Mutating a minibinder against a hypoxanthine phosphoribosyltransferase

The target is hypoxanthine phosphoribosyltransferase, a purine salvage enzyme, from Candidatus Coatesbacteria. The site spans helices, strands and loops, with both nonpolar and charged side chains.

Target sequence: MNSNIKIKLALDRDAIHQRVNEMGRDISADFKGKDFLLVGVLKGSVCFIADLMRALEVPYTLDFIGVSTYREGTTPSGRVEITYDLQSNFKDRDLLIVEDIVDTGITLDYLLGQLKVRGAKSIAVATLLNKKERRKIDVKTDYVGFEVENKFYVGYGLDYKGMYRHLPFLATLEN

Starting binder, 78 residues: KKTKEEVIKEFLEDKILIFEILEKRGILDEVFSEEQMEAFFSYKFYDYFKDKFGEEEAEKQAPEVIKKFRKKFGLKEN

Structure prediction before any mutation:
């Protein structure tokens, strides 16, 4: 995909802003009184968590985790690795994992399993986009921004080869 | 109510937090290119300031606010 790539608007800035604020209120109501850790799964969640941070009406501790998948040949291997880890002590803490998109569920399942074994008290998941059609592993999605089609999304943290991540809206790449 | 200067100060403190955190973790360059950092910041500034003071005033204030952002993160001046 190169000089013929076209970007088609999928969710404009105002729709995203409204939905993130709604999610912030719902999460705040559910997490009231909890000592919880808000965890951004980088790199894709960066825009979402930056806005969600401001939409939350309860205190929290912010942290980040980086994950990647290895490729074997021309396809993703399904193998997942933590590339940089949480710095906070999360033992016996309630965690809220913030994802940009859940499609296959492979990365999220790996992450949830790792954090559970390492002593998290509870783990909830907030995802901006939920692409159920691509699902391969059943994973929990406690807070969903948008249910989306099986298309390739860029913008608002989601990239294509490092491009588009900064855009204030979500778009699909079209040929 | 709040002055333009107070709004700008709050915006800078508020919206650079994610960049400061990522920088301290040593991963800012992996998340954003310099151009993307500035573009993301600029979009957020325009949205925030435009809603309070109008688009014309946002355009007037943006050069100096973006310059402060560039200086804060050691980005190239242009």
């Amino acid at each position: 995909m190169n000089s013929n790539i076209k970007i088609k608007l999928a969710l404009d800035r105002d729709a995203i802003h409204q939905r993130v604020n709604e999610m912030g209120r719902d999460i705040s109501a559910d997490f009231k009184g909890k000592d919880f850790l808000l965890v951004g799964v980088l790199k894709g969640s960066v825009c979402f968590i930056a806005d969600l941070m401001r939409a939350l009406e309860v205190p929290y501790t912010l942290d980040f985790i980086g994950v990647s998948t290895y490729r074997e040949g021309t396809t993703p291997s399904g193998r997942v690795e933590i590339t940089y880890d949480l710095q906070s002590n999360f033992k016996d803490r309630d965690l809220l994992i913030v994802e940009d998109i859940v499609d296959t569920g492979i990365t999220l399942d790996y992450l949830l399993g790792q954090l559970k074994v390492r002593g998290a008290k509870s783990i909830a998941v907030a995802t901006l986009l939920n692409k159920k059609e691509r699902r391969k592993i059943d994973v929990k999605t406690d807070y969903v921004g948008f249910e989306v089609e099986n298309k390739f999304y860029v913008g608002y943290g989601l990239d294509y080869k490092g491009m588009y991540r900064h855009l204030p809206f979500l778009a699909t790449l079209e040929n | 109510k709040k002055t333009k200067e107070e709004v700008i100060k709050e915006f800078l403190e508020d919206k650079i937090l994610i960049f400061e955190i990522l920088e301290k973790r040593g991963i800012l360059d992996e998340v954003f290119s310099e151009e993307q950092m500035e573009a993301f910041f600029s979009y957020k500034f325009y949205d925030y300031f435009k809603d309070k003071f109008g688009e014309e005033e946002a355009e007037k204030q943006a050069p100096e606010v973006i310059k402060k952002f560039r200086k804060k993160f050691g980005l190239k001046e242009n």

All structures and binding effects here are computed, and none has been measured. Each step mutates the incumbent, the best design so far, and is compared with it. Mutations are always in the binder.

Step 1 is I18V in helix 1, where isoleucine packs against target A50 and F64. The rank is essentially unchanged, so the incumbent stays. Valine touches target A50 and M53, and binder I21 picks up target L62, suggesting that the patch can accommodate a smaller nonpolar residue.

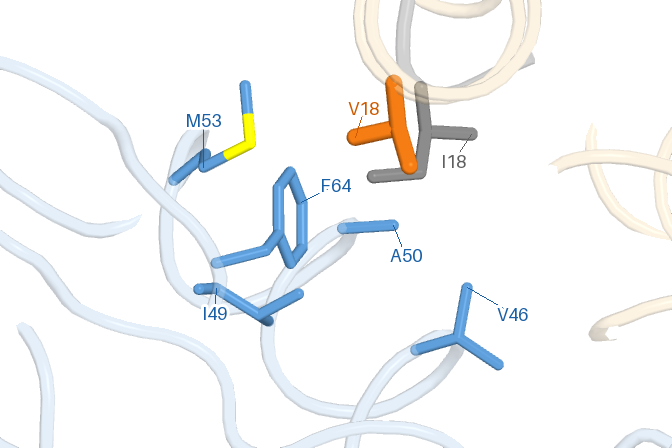
I18V near target A50, M53 and F64, with the old side chain gray, the new one orange and target residues blue. These views use one predicted model apiece and draw its polar contacts as dashes; only those that persist from model to model count as bonds in the text.

Step 2 combines D14Q and R25V in helix 1. D14 forms a salt bridge with target R54, while R25 forms one with target D63 and lies against Q87. Predicted affinity falls sharply, and the pair is dropped. No reliable binding pose emerges. Removing both charges is a plausible cause, but their effects can't be separated.

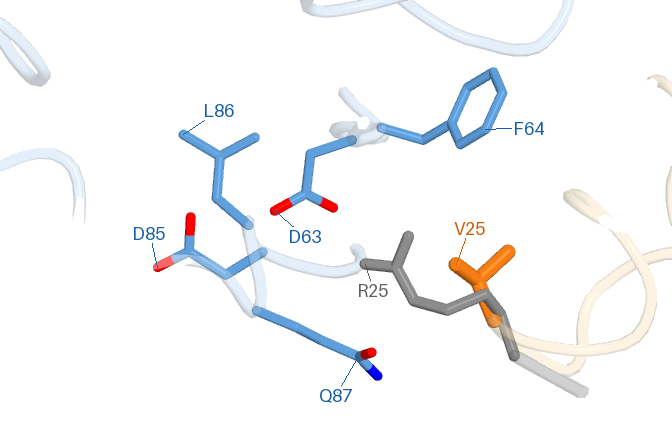
R25V overlaid on the earlier pose, near target D63, F64 and Q87.

Step 3 is I27V, shortening a helix 2 residue that rests on target Y84. The predicted effect is neutral, and isoleucine stays. Valine still reaches Y84, so the extra carbon seems dispensable.

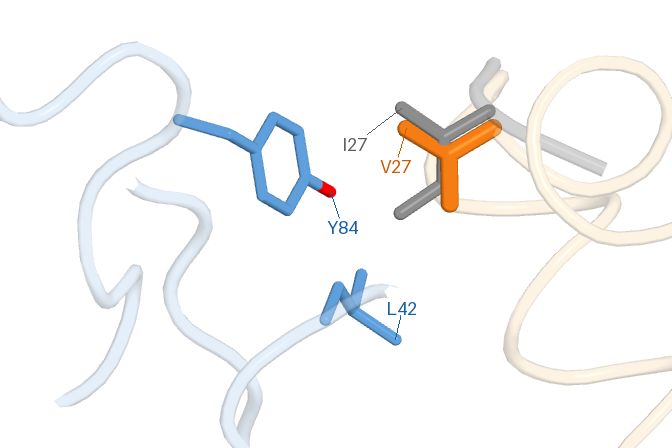
I27V beside target L42 and Y84.

Step 4 tries D14E with R25Q, at the positions that pair with target R54 and D63. The variant ranks far lower and is discarded. Its placement on the target is uncertain. Keeping an acid at 14 is not enough here, perhaps because 25 needs its charge, though the longer glutamate could also be at fault.

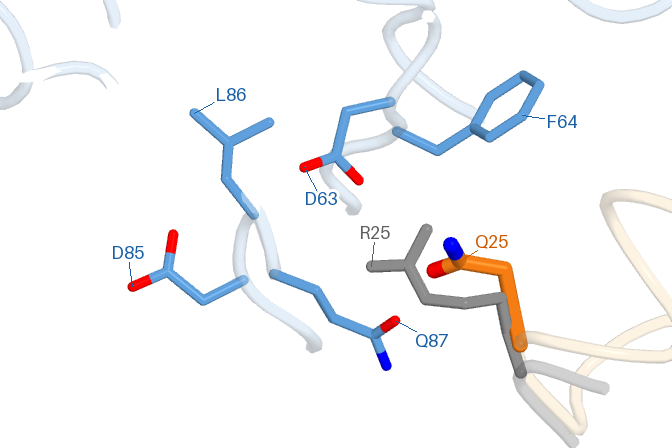
R25Q overlaid on the earlier pose, near target D63, F64 and Q87.

Step 5, I27T, returns to the isoleucine against target Y84. This is predicted to destabilize the complex severely, so the incumbent stays. There is no dependable pose to inspect. Threonine is about the size of the tolerated valine but swaps a methyl for a hydroxyl, which points to polarity as the problem.

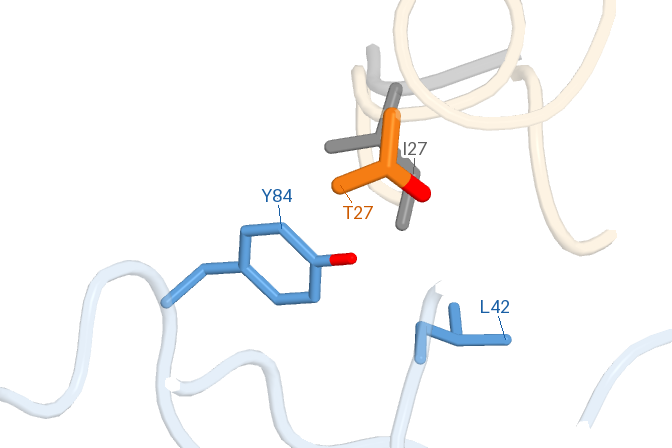
I27T overlaid on the earlier pose, beside target L42 and Y84.

Step 6 is V31I in helix 2. The valine contacts target V46, and its backbone hydrogen bonds to target R165. The mutation is expected to help and joins the incumbent. Isoleucine keeps both interactions and also reaches target L42 and K43, so the added carbon probably fills spare room.

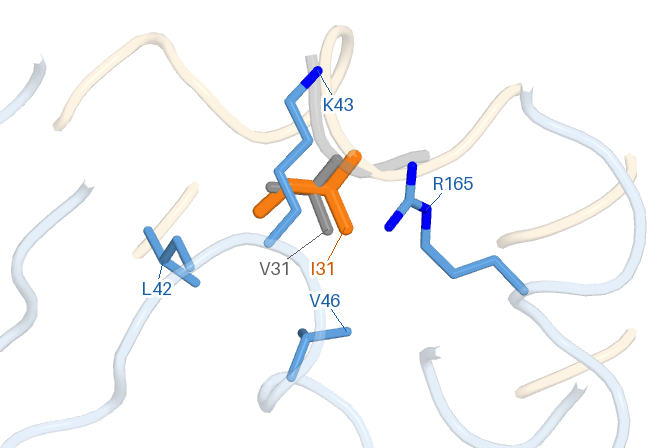
V31I among target L42, K43, V46 and R165.

Step 7 pairs K15F in helix 1 with F40W in helix 3. K15 only grazes target R54, and F40 packs against target C47. Predicted affinity rises substantially, and both are carried forward. W40 spreads across target V46, C47, A50 and H166, while F15 has no consistent partner. Elsewhere, binder F11, D14 and L17 gain contacts, and I18, E30 and I31 lose some. Broader packing by tryptophan is a tempting explanation, but neither mutation is tested alone.

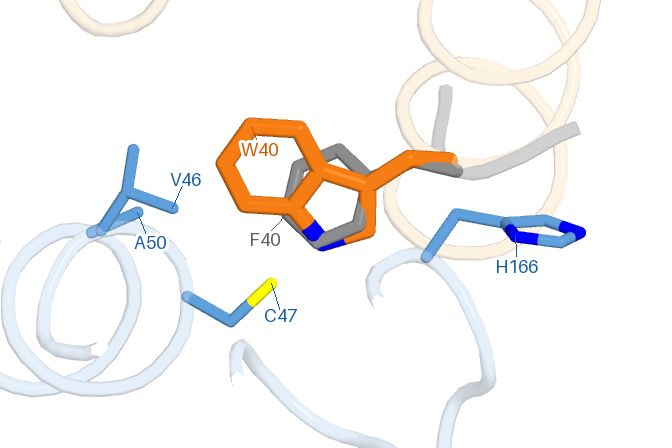
F40W against target V46, C47, A50 and H166.

Step 8 is R25K. In this incumbent, the arginine pairs with target D63, hydrogen bonds to the target F64 backbone and touches Q87. The predicted effect is positive, so lysine is kept. It preserves the salt bridge and hydrogen bond, adds a bond to the target D85 backbone and packs against F64. Its compact charged tip may fit among these groups better than arginine's broad one.

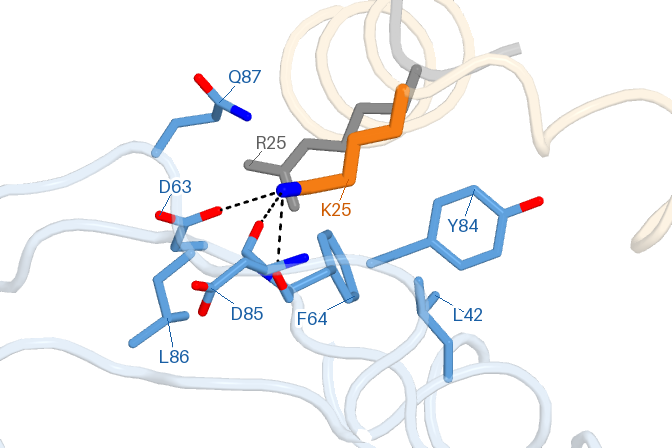
R25K near target D63, F64, D85 and Q87.

Step 9 is Q36Y in helix 3, where glutamine hydrogen bonds to the target G162 backbone and rests on target H166. The design ranks much lower and is set aside. Tyrosine keeps the H166 contact but loses the hydrogen bond, and the salt bridge from binder D14 to target R54 also disappears. The bulky ring may shift the binder, though the contacts don't establish that.

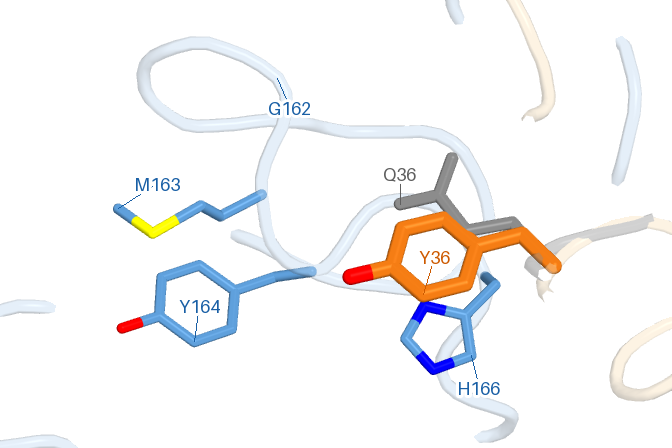
Q36Y beside target G162 and H166.

Step 10, I18E, replaces the isoleucine that now touches target A50, M53 and F64. It is expected to hurt badly, and I18 stays. No trustworthy pose is found. Unlike valine, glutamate would bury a charge among nonpolar side chains, likely at a high cost in lost hydration.

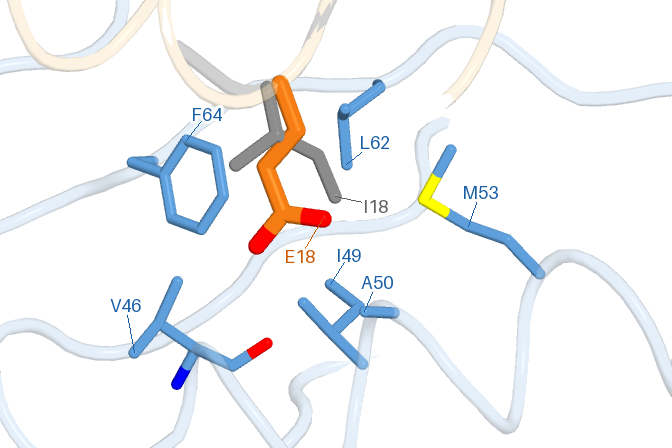
I18E overlaid on the earlier pose, among target A50, M53 and F64.

Step 11 is F32L, in the loop after helix 2, where the ring contacts target V46, R165 and H166. Predicted affinity holds about level, leaving the incumbent in place. Leucine gives up V46 but keeps the other contacts, so an aromatic ring appears optional.

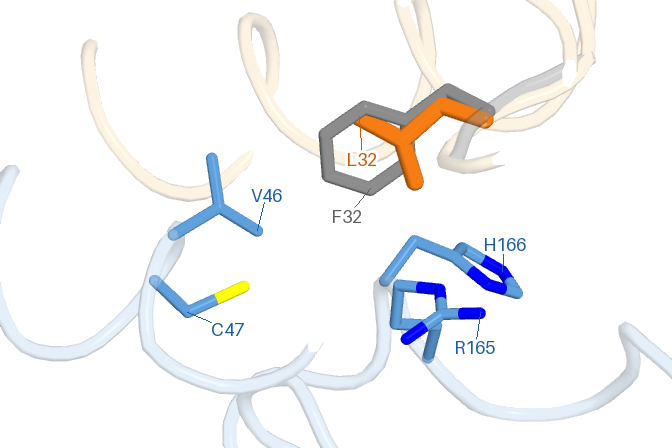
F32L near target V46, R165 and H166.

Step 12 combines W40V and D51M in helix 3. W40 lies against target V46, C47 and A50, while binder D51 just brushes target H17. Together they are predicted to stabilize the complex, and both are adopted. V40 touches target C47 and H166, and M51 only skims target N21. Binder F15 now reaches target A50, and binder K44 packs against target C47 and hydrogen bonds to its backbone. Valine may let these neighbors settle closer, but methionine could also contribute.

Tryptophan is evidently not required at 40. Binder Q36 also loses its bond to target G162 here, so that loss alone is unlikely to explain step 9.

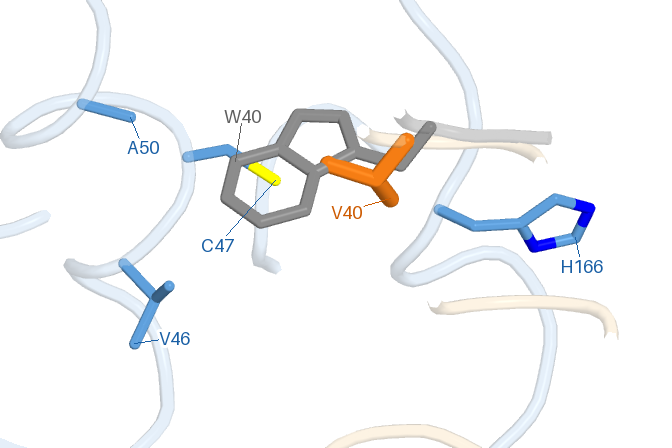
W40V near target V46, C47, A50 and H166.

Step 13 retries I27V, now that the isoleucine touches target L42 and K43 as well as Y84. Again the rank hardly moves, and I27 remains. Valine retains only Y84, while binder K24 gains contact with target Q87 and binder E30 hydrogen bonds to Y84, possibly offsetting the lost packing.

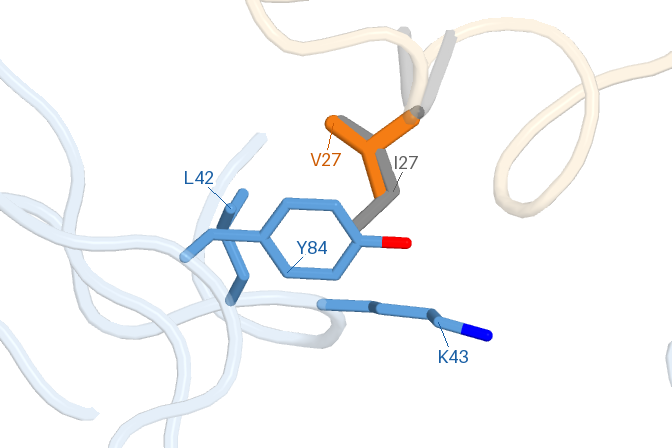
I27V beside target L42, K43 and Y84.

Step 14 is I27R, at the same spot against target L42, K43 and Y84. The predicted effect is strongly negative, and the mutation is dropped. Arginine packs against Y84 and hydrogen bonds to it, but loses L42 and K43. Since valine loses those harmlessly, the likelier problem is a charged group in a position that prefers nonpolar ones, consistent with the threonine result.

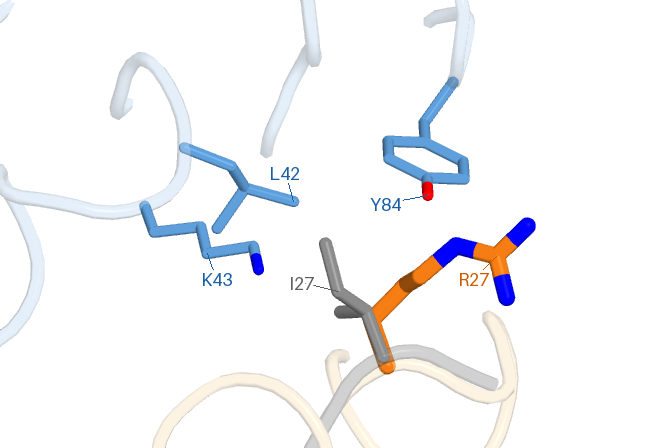
I27R beside target L42, K43 and Y84.

Step 15 is D14W, replacing the aspartate that touches target M53 and pairs with R54. Predicted affinity falls, so D14 stays. Tryptophan packs against both residues but cannot form the salt bridge, and binder F15 loses target A50. Extra bulk apparently doesn't make up for the charge pair.

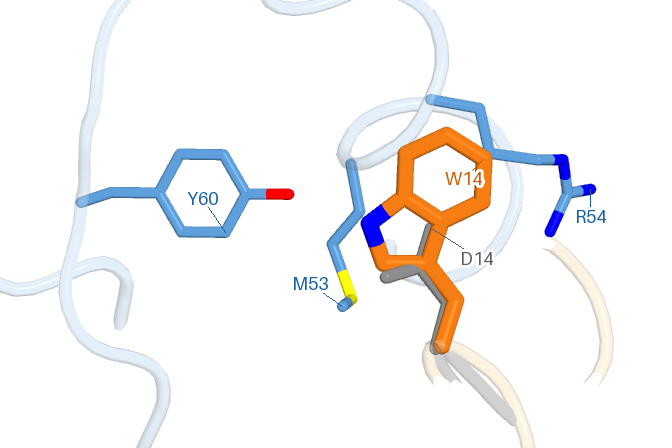
D14W near target M53 and R54.

Step 16 makes F15L and Y43I. Binder F15 rests on target A50, and binder Y43, in helix 3, on target P168. The pair ranks far lower and is not kept. The model cannot place this binder with confidence. One or both rings may supply packing that smaller side chains can't, but the joint change leaves open which.

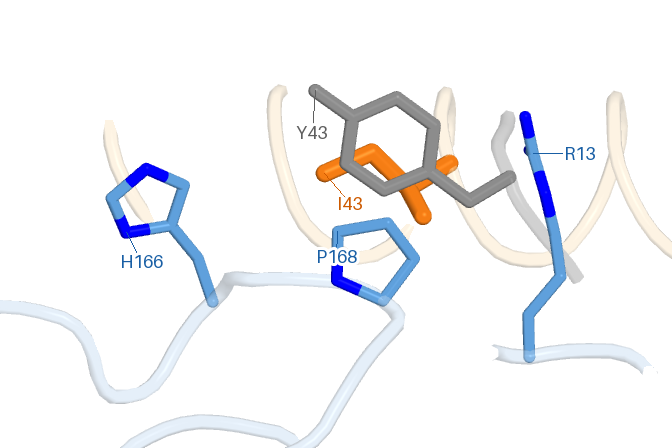
Y43I overlaid on the earlier pose, near target R13, H166 and P168.

The best design overall is the one from step 12, carrying K15F, R25K, V31I, F40V and D51M relative to the start. It ranks far higher than the starting binder, and its interface is predicted with confidence.

Final sequence: KKTKEEVIKEFLEDFILIFEILEKKGILDEIFSEEQMEAVFSYKFYDYFKMKFGEEEAEKQAPEVIKKFRKKFGLKEN

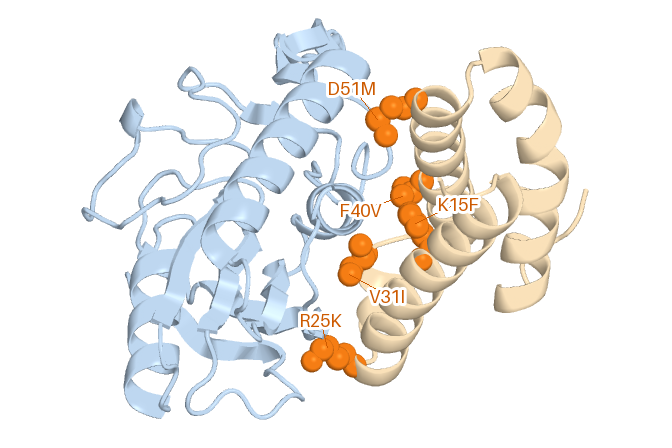
The final complex, with the target pale blue, the binder pale orange and side chains that differ from the start as orange spheres.

For this target, the predictions favor a nonpolar center flanked by complementary charges. Binder L17, I18, I21 and L22 cover the patch formed by target V46, A50, M53, L62 and F64. Positions 18 and 27, the latter against target Y84, accept isoleucine or valine. Isoleucine is preferred to valine at 31, and phenylalanine or leucine serves at 32. Valine suffices at 40, against target C47, at least alongside M51.

Among the charges, the predictions favor aspartate at 14 facing target R54, and lysine at 25 facing target D63 and the nearby backbone. Binder E30, K44 and D47 also pair with target K43, D51 and R13 respectively, although no step tests them. The changes to avoid are a charge at 18, polar or charged residues at 27, tryptophan at 14, tyrosine in place of Q36, losing the positive charge at 25 while also altering 14, and replacing the rings at 15 and 43 together.